Single-residue replacements in an antibody Fv against a YdhG-like domain-containing protein

Target, YdhG-like domain-containing protein: MGKSVHDLLYDIRQLGEMQFRIIEAVRAVTMETIAPLEEEVKYGGILFTSGVQFGGVFAYKEHVSVEFSQGAKLDDRYGLLEGTGKGRRHLKLRSLSDISAKKLAFYLPLALQAARNCA

Starting Fv, with heavy (HC) and light (LC) chains each numbered sequentially: VH: QVQLVQSGGGVVQPGRSLKLSCLASGYDIDVFSTNWVKQRPGRGLEWIGRITGELDRAHYNQDFKDRFTISRDKSKNTLYLQMNSLRPEDTAVYYCARTFTSSGLDWGQGTLVTVSS VL: DIQMTQSPSTLSASVGDRVTITCKASENINDYLSWYQQKPGKAPKLLIYGIKLLETGVPSRFSGSGSGTDFTLTISSLQPDDFATYYCGQNKGRLVTFGQGTKVEVK

Backbone model:
Amino acid sequence: MGKSVHDLLYDIRQLGEMQFRIIEAVRAVTMETIAPLEEEVKYGGILFTSGVQFGGVFAYKEHVSVEFSQGAKLDDRYGLLEGTGKGRRHLKLRSLSDISAKKLAFYLPLALQAARNCA
Amino acid sequence: QVQLVQSGGGVVQPGRSLKLSCLASGYDIDVFSTNWVKQRPGRGLEWIGRITGELDRAHYNQDFKDRFTISRDKSKNTLYLQMNSLRPEDTAVYYCARTFTSSGLDWGQGTLVTVSS
Amino acid sequence: DIQMTQSPSTLSASVGDRVTITCKASENINDYLSWYQQKPGKAPKLLIYGIKLLETGVPSRFSGSGSGTDFTLTISSLQPDDFATYYCGQNKGRLVTFGQGTKVEVK
Repeated sequence: MGKSVHDLLYDIRQLGEMQFRIIEAVRAVTMETIAPLEEEVKYGGILFTSGVQFGGVFAYKEHVSVEFSQGAKLDDRYGLLEGTGKGRRHLKLRSLSDISAKKLAFYLPLALQAARNCA
Repeated sequence: QVQLVQSGGGVVQPGRSLKLSCLASGYDIDVFSTNWVKQRPGRGLEWIGRITGELDRAHYNQDFKDRFTISRDKSKNTLYLQMNSLRPEDTAVYYCARTFTSSGLDWGQGTLVTVSS
Repeated sequence: DIQMTQSPSTLSASVGDRVTITCKASENINDYLSWYQQKPGKAPKLLIYGIKLLETGVPSRFSGSGSGTDFTLTISSLQPDDFATYYCGQNKGRLVTFGQGTKVEVK
């Protein structure tokens, strides 16, 4: 029996109000940018799928991480993606303003396209 | 504190145009989308459309997309609803509302538009 | 487009009554469901988002339940301030739609 998104959000809010607000904003931006969107609670975060799993969002003590499964393969023209290795990259968000400053809405469709190309 | 202060309403003749304004404060309009909603007297809520943050992309209810345009001026933190070819059935209160959570909206005070000859 | 159907259209109740309003979506909307209260001459006010999460400052007598396509707003003990019109709204994807509203009026 998996945890619902509601139950996860309750837990995240206990971790920190800012993490809760950032995750909710990431969900809103992702839903408005990617259609269709499916969400699944896994690994203590929310995984994003649109025909293929392409990323997720995870709350930590000091930040929220948006992960892109095939981020190494997308056009990172702003140089804002972090991480090493063959595929996964991420954005670290420490405030609501980081969502726009780190170009989340720009990266989301590219992350989906990259994941589709590798499927 | 989030505030959406609306202006630009009034009485106009059929066939004319009107541009409504919504001054936003207390949130980042590059992050949170802003919606426009119509409510005719004694009627329910009808979504017109929204403009998304960073990408500056608008999405519309099909019923409005031919006459209404949503835009913004980031330097003024202001959202706009341009209404063209107005008809008597466009008489309504118009709200701007920001997407606050994954499912919830925060609303401005509304602006009355009356289309009458 | 996703259609939202509320029932009843009008509900007469007395202070202290338990009030239940239902909202049905034409397709699965996951948890992208909110409830609004509107009083005459005022903008709608967000009560509940994500099916059951109360907005700050909303009294605990308000609760939400449901899943998928069938959703319920409950007022456990109606107060004088609760006579108003209530709307559900869905925000799945790029389109927003609202129920037609439920007016809760004094019996």

All structures and binding outcomes here are predictions, and none comes from measurement.

Design 1. With LC p.Asn30Arg in place, predicted binding is about the same as for the starting Fv, which remains the running best. Asn30 in CDR-L1 has no consistent contact, whereas arginine reaches target Glu38 to form a salt bridge. The pair may be too exposed to water to contribute much.

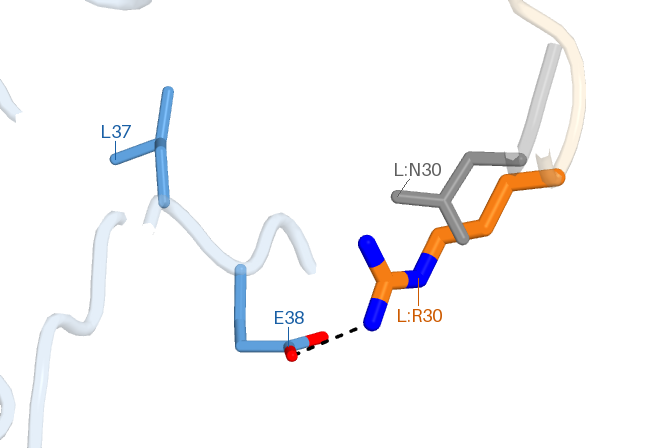
LC p.Asn30Arg with target Leu37 and Glu38, showing the old side chain in gray, the new one in orange and target residues in blue. The close-ups each come from a single predicted structure, whose polar contacts are dashed; the text counts only contacts that most of the models share.

Design 2. For the HC p.Leu55Lys variant, predicted affinity stays level with the running best, and leucine is retained. Leu55 in CDR-H2 rests against target Ala105, while lysine finds no lasting partner. Contacts with target Leu96 and Lys103 also disappear, possibly offset by new packing against target Leu9, Arg21 and Glu24.

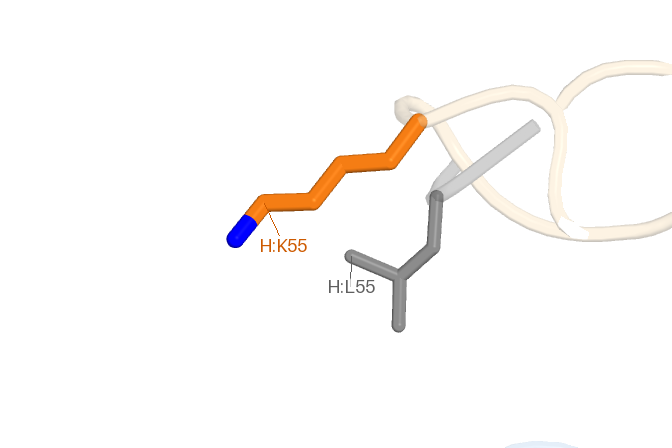
HC p.Leu55Lys, with the old binder overlaid on the new pose and no target residue near enough to draw.

Design 3. Due to HC p.Ser102Ala, the modelled interaction is reinforced, and this design becomes the running best. Ser102 in CDR-H3 hydrogen-bonds to target Glu24 and Arg27, whereas alanine keeps only the packing against Arg27. The contacts alone do not explain the gain, though the hydroxyl's bonds may not repay the cost of shedding water.

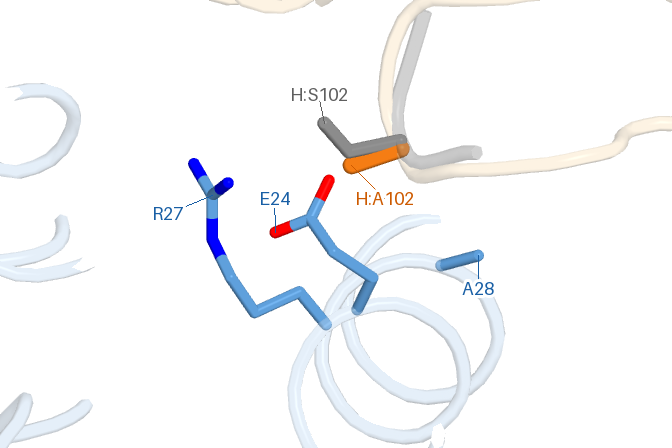
HC p.Ser102Ala with target Glu24, Arg27 and Ala28.

Design 4. The HC p.Asp28Glu variant has predicted binding on par with the running best and is not carried forward. Asp28 in CDR-H1 hydrogen-bonds to target Ser100, while the longer glutamate merely grazes target Ser97. That hydrogen bond therefore seems dispensable.

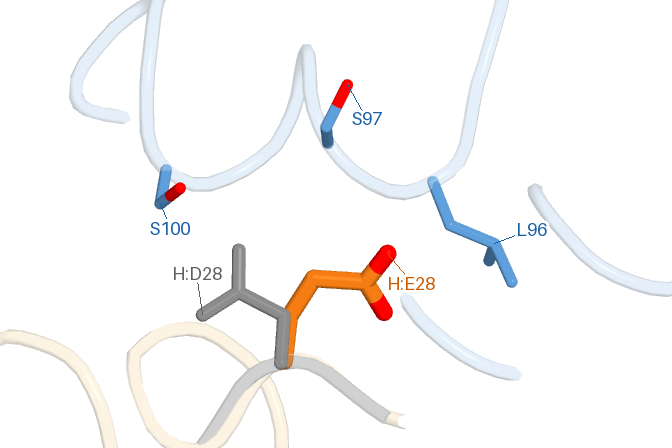
HC p.Asp28Glu with target Leu96, Ser97 and Ser100.

Design 5. Carrying HC p.Phe100Leu, the modelled complex appears more stable than the running best and succeeds it. Both side chains at this CDR-H3 position only brush target Arg21. Elsewhere, HC Glu54 and LC Glu55 gain salt bridges with target Lys103 and Arg21, respectively, and the HC Ala102 backbone hydrogen-bonds to target Glu24. The smaller leucine may act indirectly, letting the Fv settle against the target.

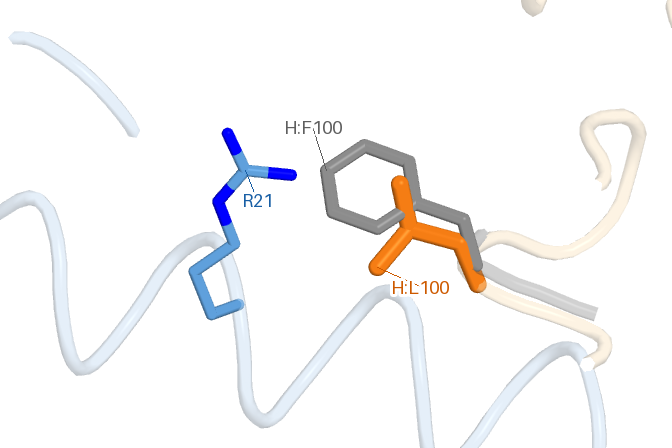
HC p.Phe100Leu with target Arg21.

Design 6. With LC p.Arg94Met in place, predicted binding is about the same as for the running best, so arginine stays. Arg94 in CDR-L3 hydrogen-bonds to the backbone of target Glu32 and Thr33, while methionine lies against these residues and Ala35. Nonpolar contact apparently compensates, even though bonds from LC Leu54 and Glu55 to target Arg13 and Arg21 also lapse.

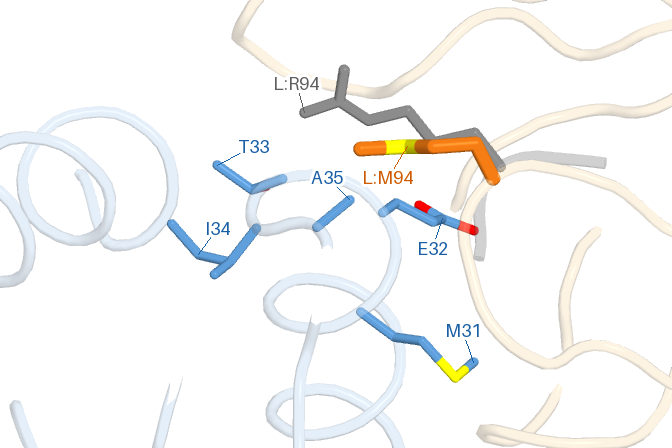
LC p.Arg94Met with target Met31, Glu32, Thr33, Ile34 and Ala35.

Design 7. For the LC p.Leu53His variant, predicted affinity falls far below the running best, and the replacement is dropped. Leu53 in CDR-L2 sits against target Leu9. Histidine also reaches target Tyr10 and Phe20, but its polar ring probably suits this hydrophobic patch poorly. LC Tyr49 loses its hydrogen bond to target Arg13, and HC packing against target Leu96 and Ala105 disappears.

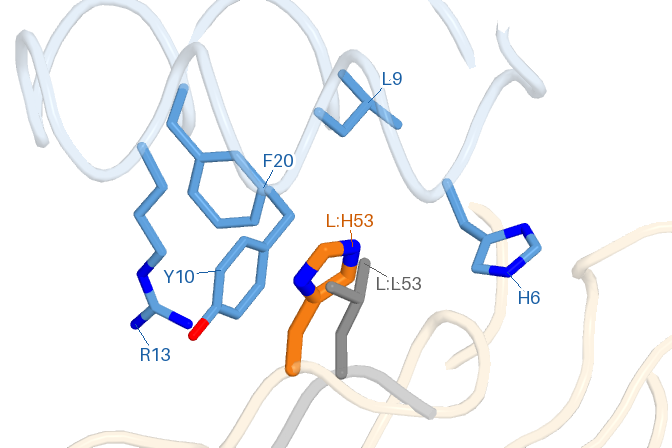
LC p.Leu53His with target His6, Leu9, Tyr10, Arg13 and Phe20.

Design 8. Due to LC p.Asp31Arg, the predicted interaction is severely undermined, and the running best stands. Asp31 in CDR-L1 forms a salt bridge with target Arg27, despite lying near the like-charged target Glu39. The variant cannot be placed reliably on the target, so its contacts are unknown. Charge reversal plausibly turns attraction to Arg27 into repulsion.

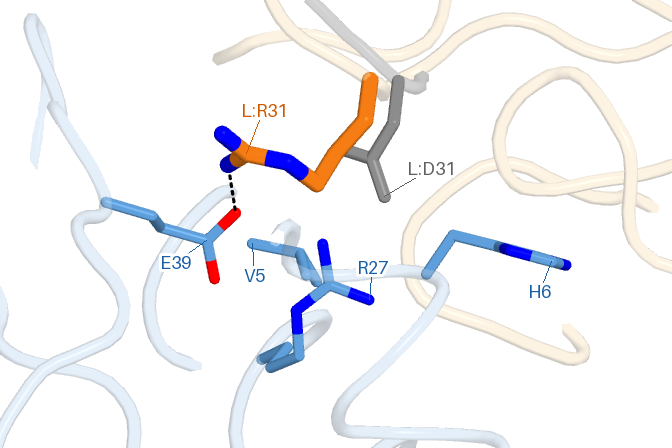
LC p.Asp31Arg with target Val5, His6, Arg27 and Glu39.

Design 9. The HC p.Ala102Tyr variant has far weaker predicted binding than the running best and is discarded. Tyrosine spreads across target Leu9, Glu24, Arg27 and Ala28 but lacks alanine's backbone hydrogen bond to Glu24. LC Tyr32 and Gly50 gain contacts, while bonds to target Asp7, Arg13 and Ser100 break. The ring probably forces a rearrangement at a site better suited to a small residue.

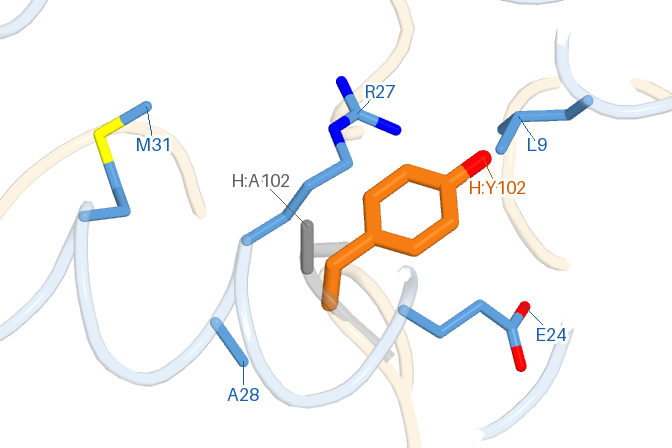
HC p.Ala102Tyr with target Leu9, Glu24, Arg27, Ala28 and Met31.

Design 10. Carrying LC p.Gly50Gln, the modelled complex appears less stable than the running best, and glycine is kept. Gly50 in CDR-L2 skims target His6, and glutamine adds only glancing contacts with target Leu9, Glu24 and Arg27. LC Leu54 and Glu55 lose their bonds to target Arg13 and Arg21, suggesting that the added bulk shifts the loop.

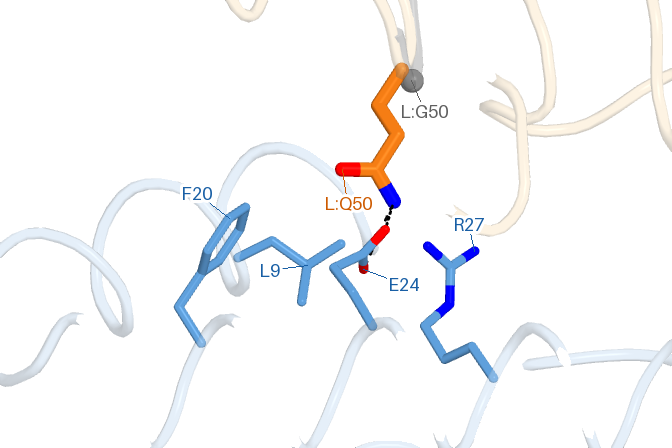
LC p.Gly50Gln with target Leu9, Phe20, Glu24 and Arg27.

Design 11. With LC p.Arg94Glu in place, predicted binding is weaker than for the running best, which is retained. Glutamate provides neither arginine's backbone hydrogen bonds nor methionine's packing. Target Glu32 and Thr33 lie at the end of a helix, where free backbone carbonyls and the Glu32 carboxylate would be expected to repel an acid.

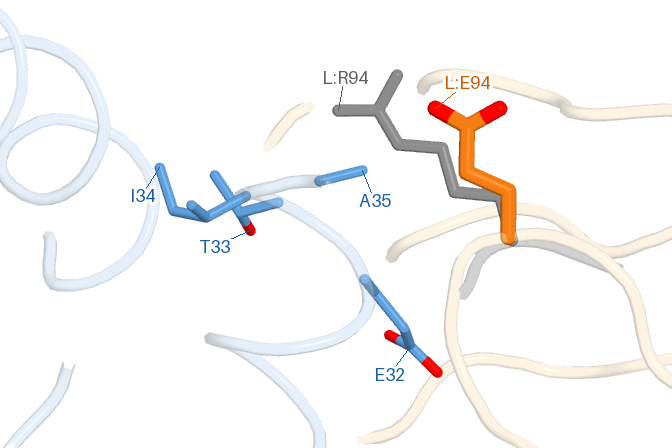
LC p.Arg94Glu with target Glu32, Thr33, Ile34 and Ala35.

Design 12. For the HC p.Phe32Ile variant, predicted affinity stays level, and the running best is unchanged. Phe32 in CDR-H1 leans on target Ala25 and Leu96, whereas isoleucine only grazes Ala25. HC Asp28 loses its bond to target Ser100, and HC Thr52 gains contact with target Glu32. The aromatic ring seems inessential.

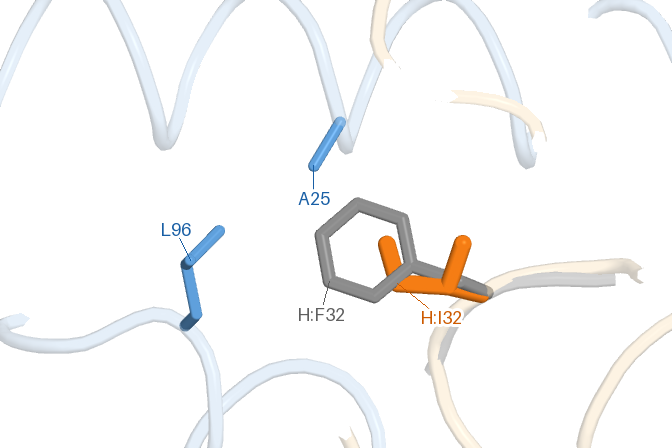
HC p.Phe32Ile with target Ala25 and Leu96.

Design 13. HC p.Arg57Thr leaves the predicted interaction essentially undisturbed and is not adopted. Neither residue at this CDR-H2 position engages the target consistently, which probably explains the tolerance. A new contact between HC Leu55 and target Thr33 brings no evident benefit.

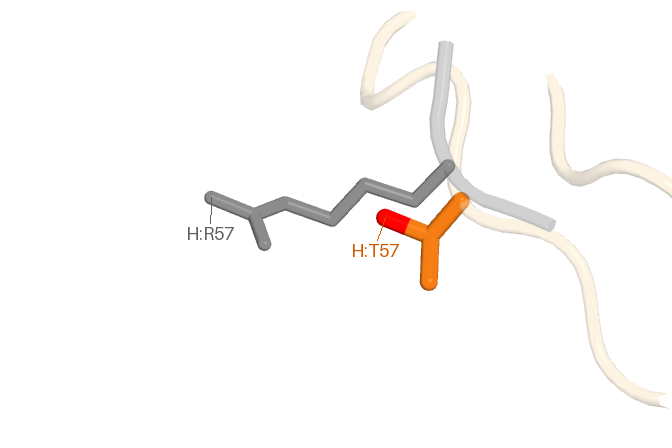
HC p.Arg57Thr, with no target residue near enough to draw.

Design 14. The HC p.Glu54Ala variant has weaker predicted binding than the running best and is set aside. Glu54 in CDR-H2 lies along target Lys103 and forms a salt bridge with it, while alanine scarcely reaches target Ala105. HC Leu55 also trades target Ala105 for Thr33. Shortening the side chain apparently removes useful contact.

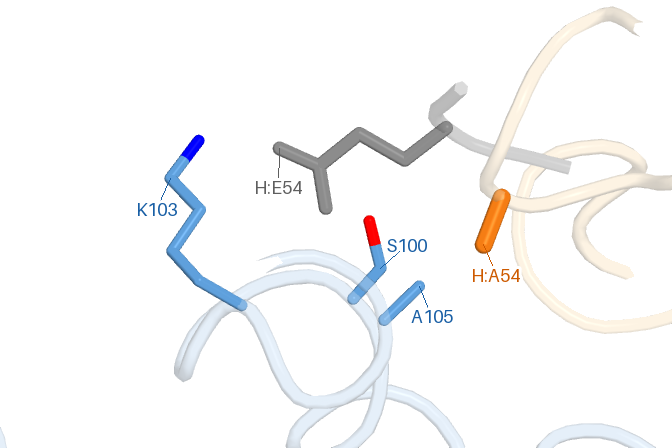
HC p.Glu54Ala with target Ser100, Lys103 and Ala105.

Design 15. Carrying LC p.Leu53Arg, the modelled complex appears less stable than the running best, so leucine remains. Arginine gives up packing against target Leu9 for a hydrogen bond to target His6. The salt bridge from LC Lys52 to target Asp7 disappears, as do HC contacts with target Glu24 and Ser100. As with histidine, a polar group seems a poor substitute here.

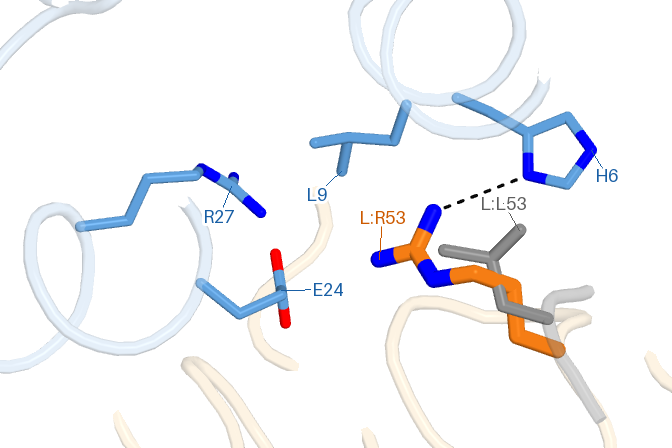
LC p.Leu53Arg with target His6, Leu9, Glu24 and Arg27.

Design 16. With HC p.Glu54Gln in place, predicted binding is stronger than for the running best, and the replacement is adopted. Glutamine forgoes the salt bridge with target Lys103, instead resting against target Ser100 and hydrogen-bonding to its backbone. HC Val31 gains contact with target Leu96, while HC Asp28 and Phe32 release target Ser100 and Ala25. Taken with the alanine result, this suggests that reach and hydrogen bonding matter more than charge, since an amide can donate a bond that a carboxylate cannot.

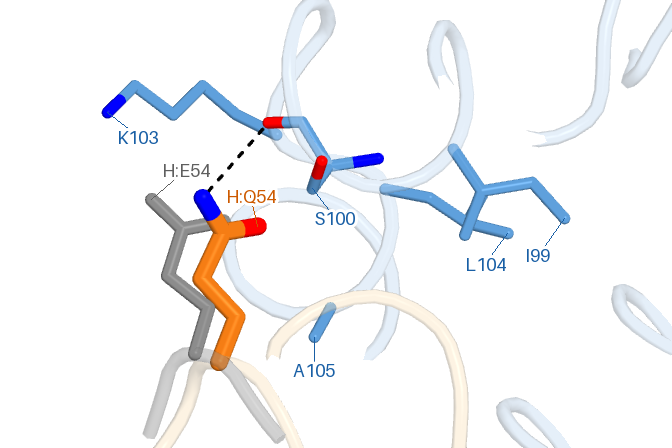
HC p.Glu54Gln with target Ile99, Ser100, Lys103, Leu104 and Ala105.

The best design overall carries HC p.Glu54Gln + p.Phe100Leu + p.Ser102Ala and the original LC. It is predicted to bind far better than the starting Fv, with a confidently modelled interface.

Final Fv: VH: QVQLVQSGGGVVQPGRSLKLSCLASGYDIDVFSTNWVKQRPGRGLEWIGRITGQLDRAHYNQDFKDRFTISRDKSKNTLYLQMNSLRPEDTAVYYCARTLTASGLDWGQGTLVTVSS VL: DIQMTQSPSTLSASVGDRVTITCKASENINDYLSWYQQKPGKAPKLLIYGIKLLETGVPSRFSGSGSGTDFTLTISSLQPDDFATYYCGQNKGRLVTFGQGTKVEVK

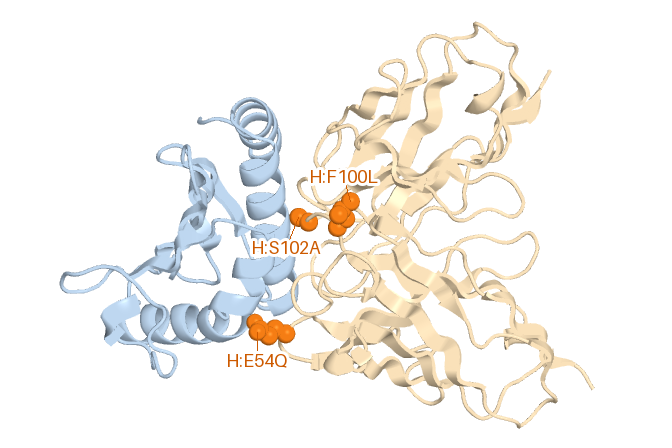
The final complex, with the target in pale blue, the binder in pale orange and side chains that differ from the start as orange spheres.

Against this largely helical surface, the predictions favor a small nonpolar residue at HC 102 beside target Glu24 and Arg27, aspartate at LC 31 opposite Arg27, and leucine at LC 53 on the patch of target Leu9, Tyr10 and Phe20. They also favor glutamine at HC 54 by target Ser100, leucine over phenylalanine at HC 100, glycine at LC 50, and arginine or methionine at LC 94 by target Glu32 and Thr33. HC Ser33, Arg50 and Thr99 make polar contacts with target Glu32, and LC Tyr32 hydrogen-bonds to target Glu39, though these positions are untested.

The predictions disfavor bulk at HC 102 or LC 50, polar side chains at LC 53, charge reversal at LC 31 or 94, and truncation at HC 54. An extra salt bridge or a wider footprint does not by itself improve predicted binding.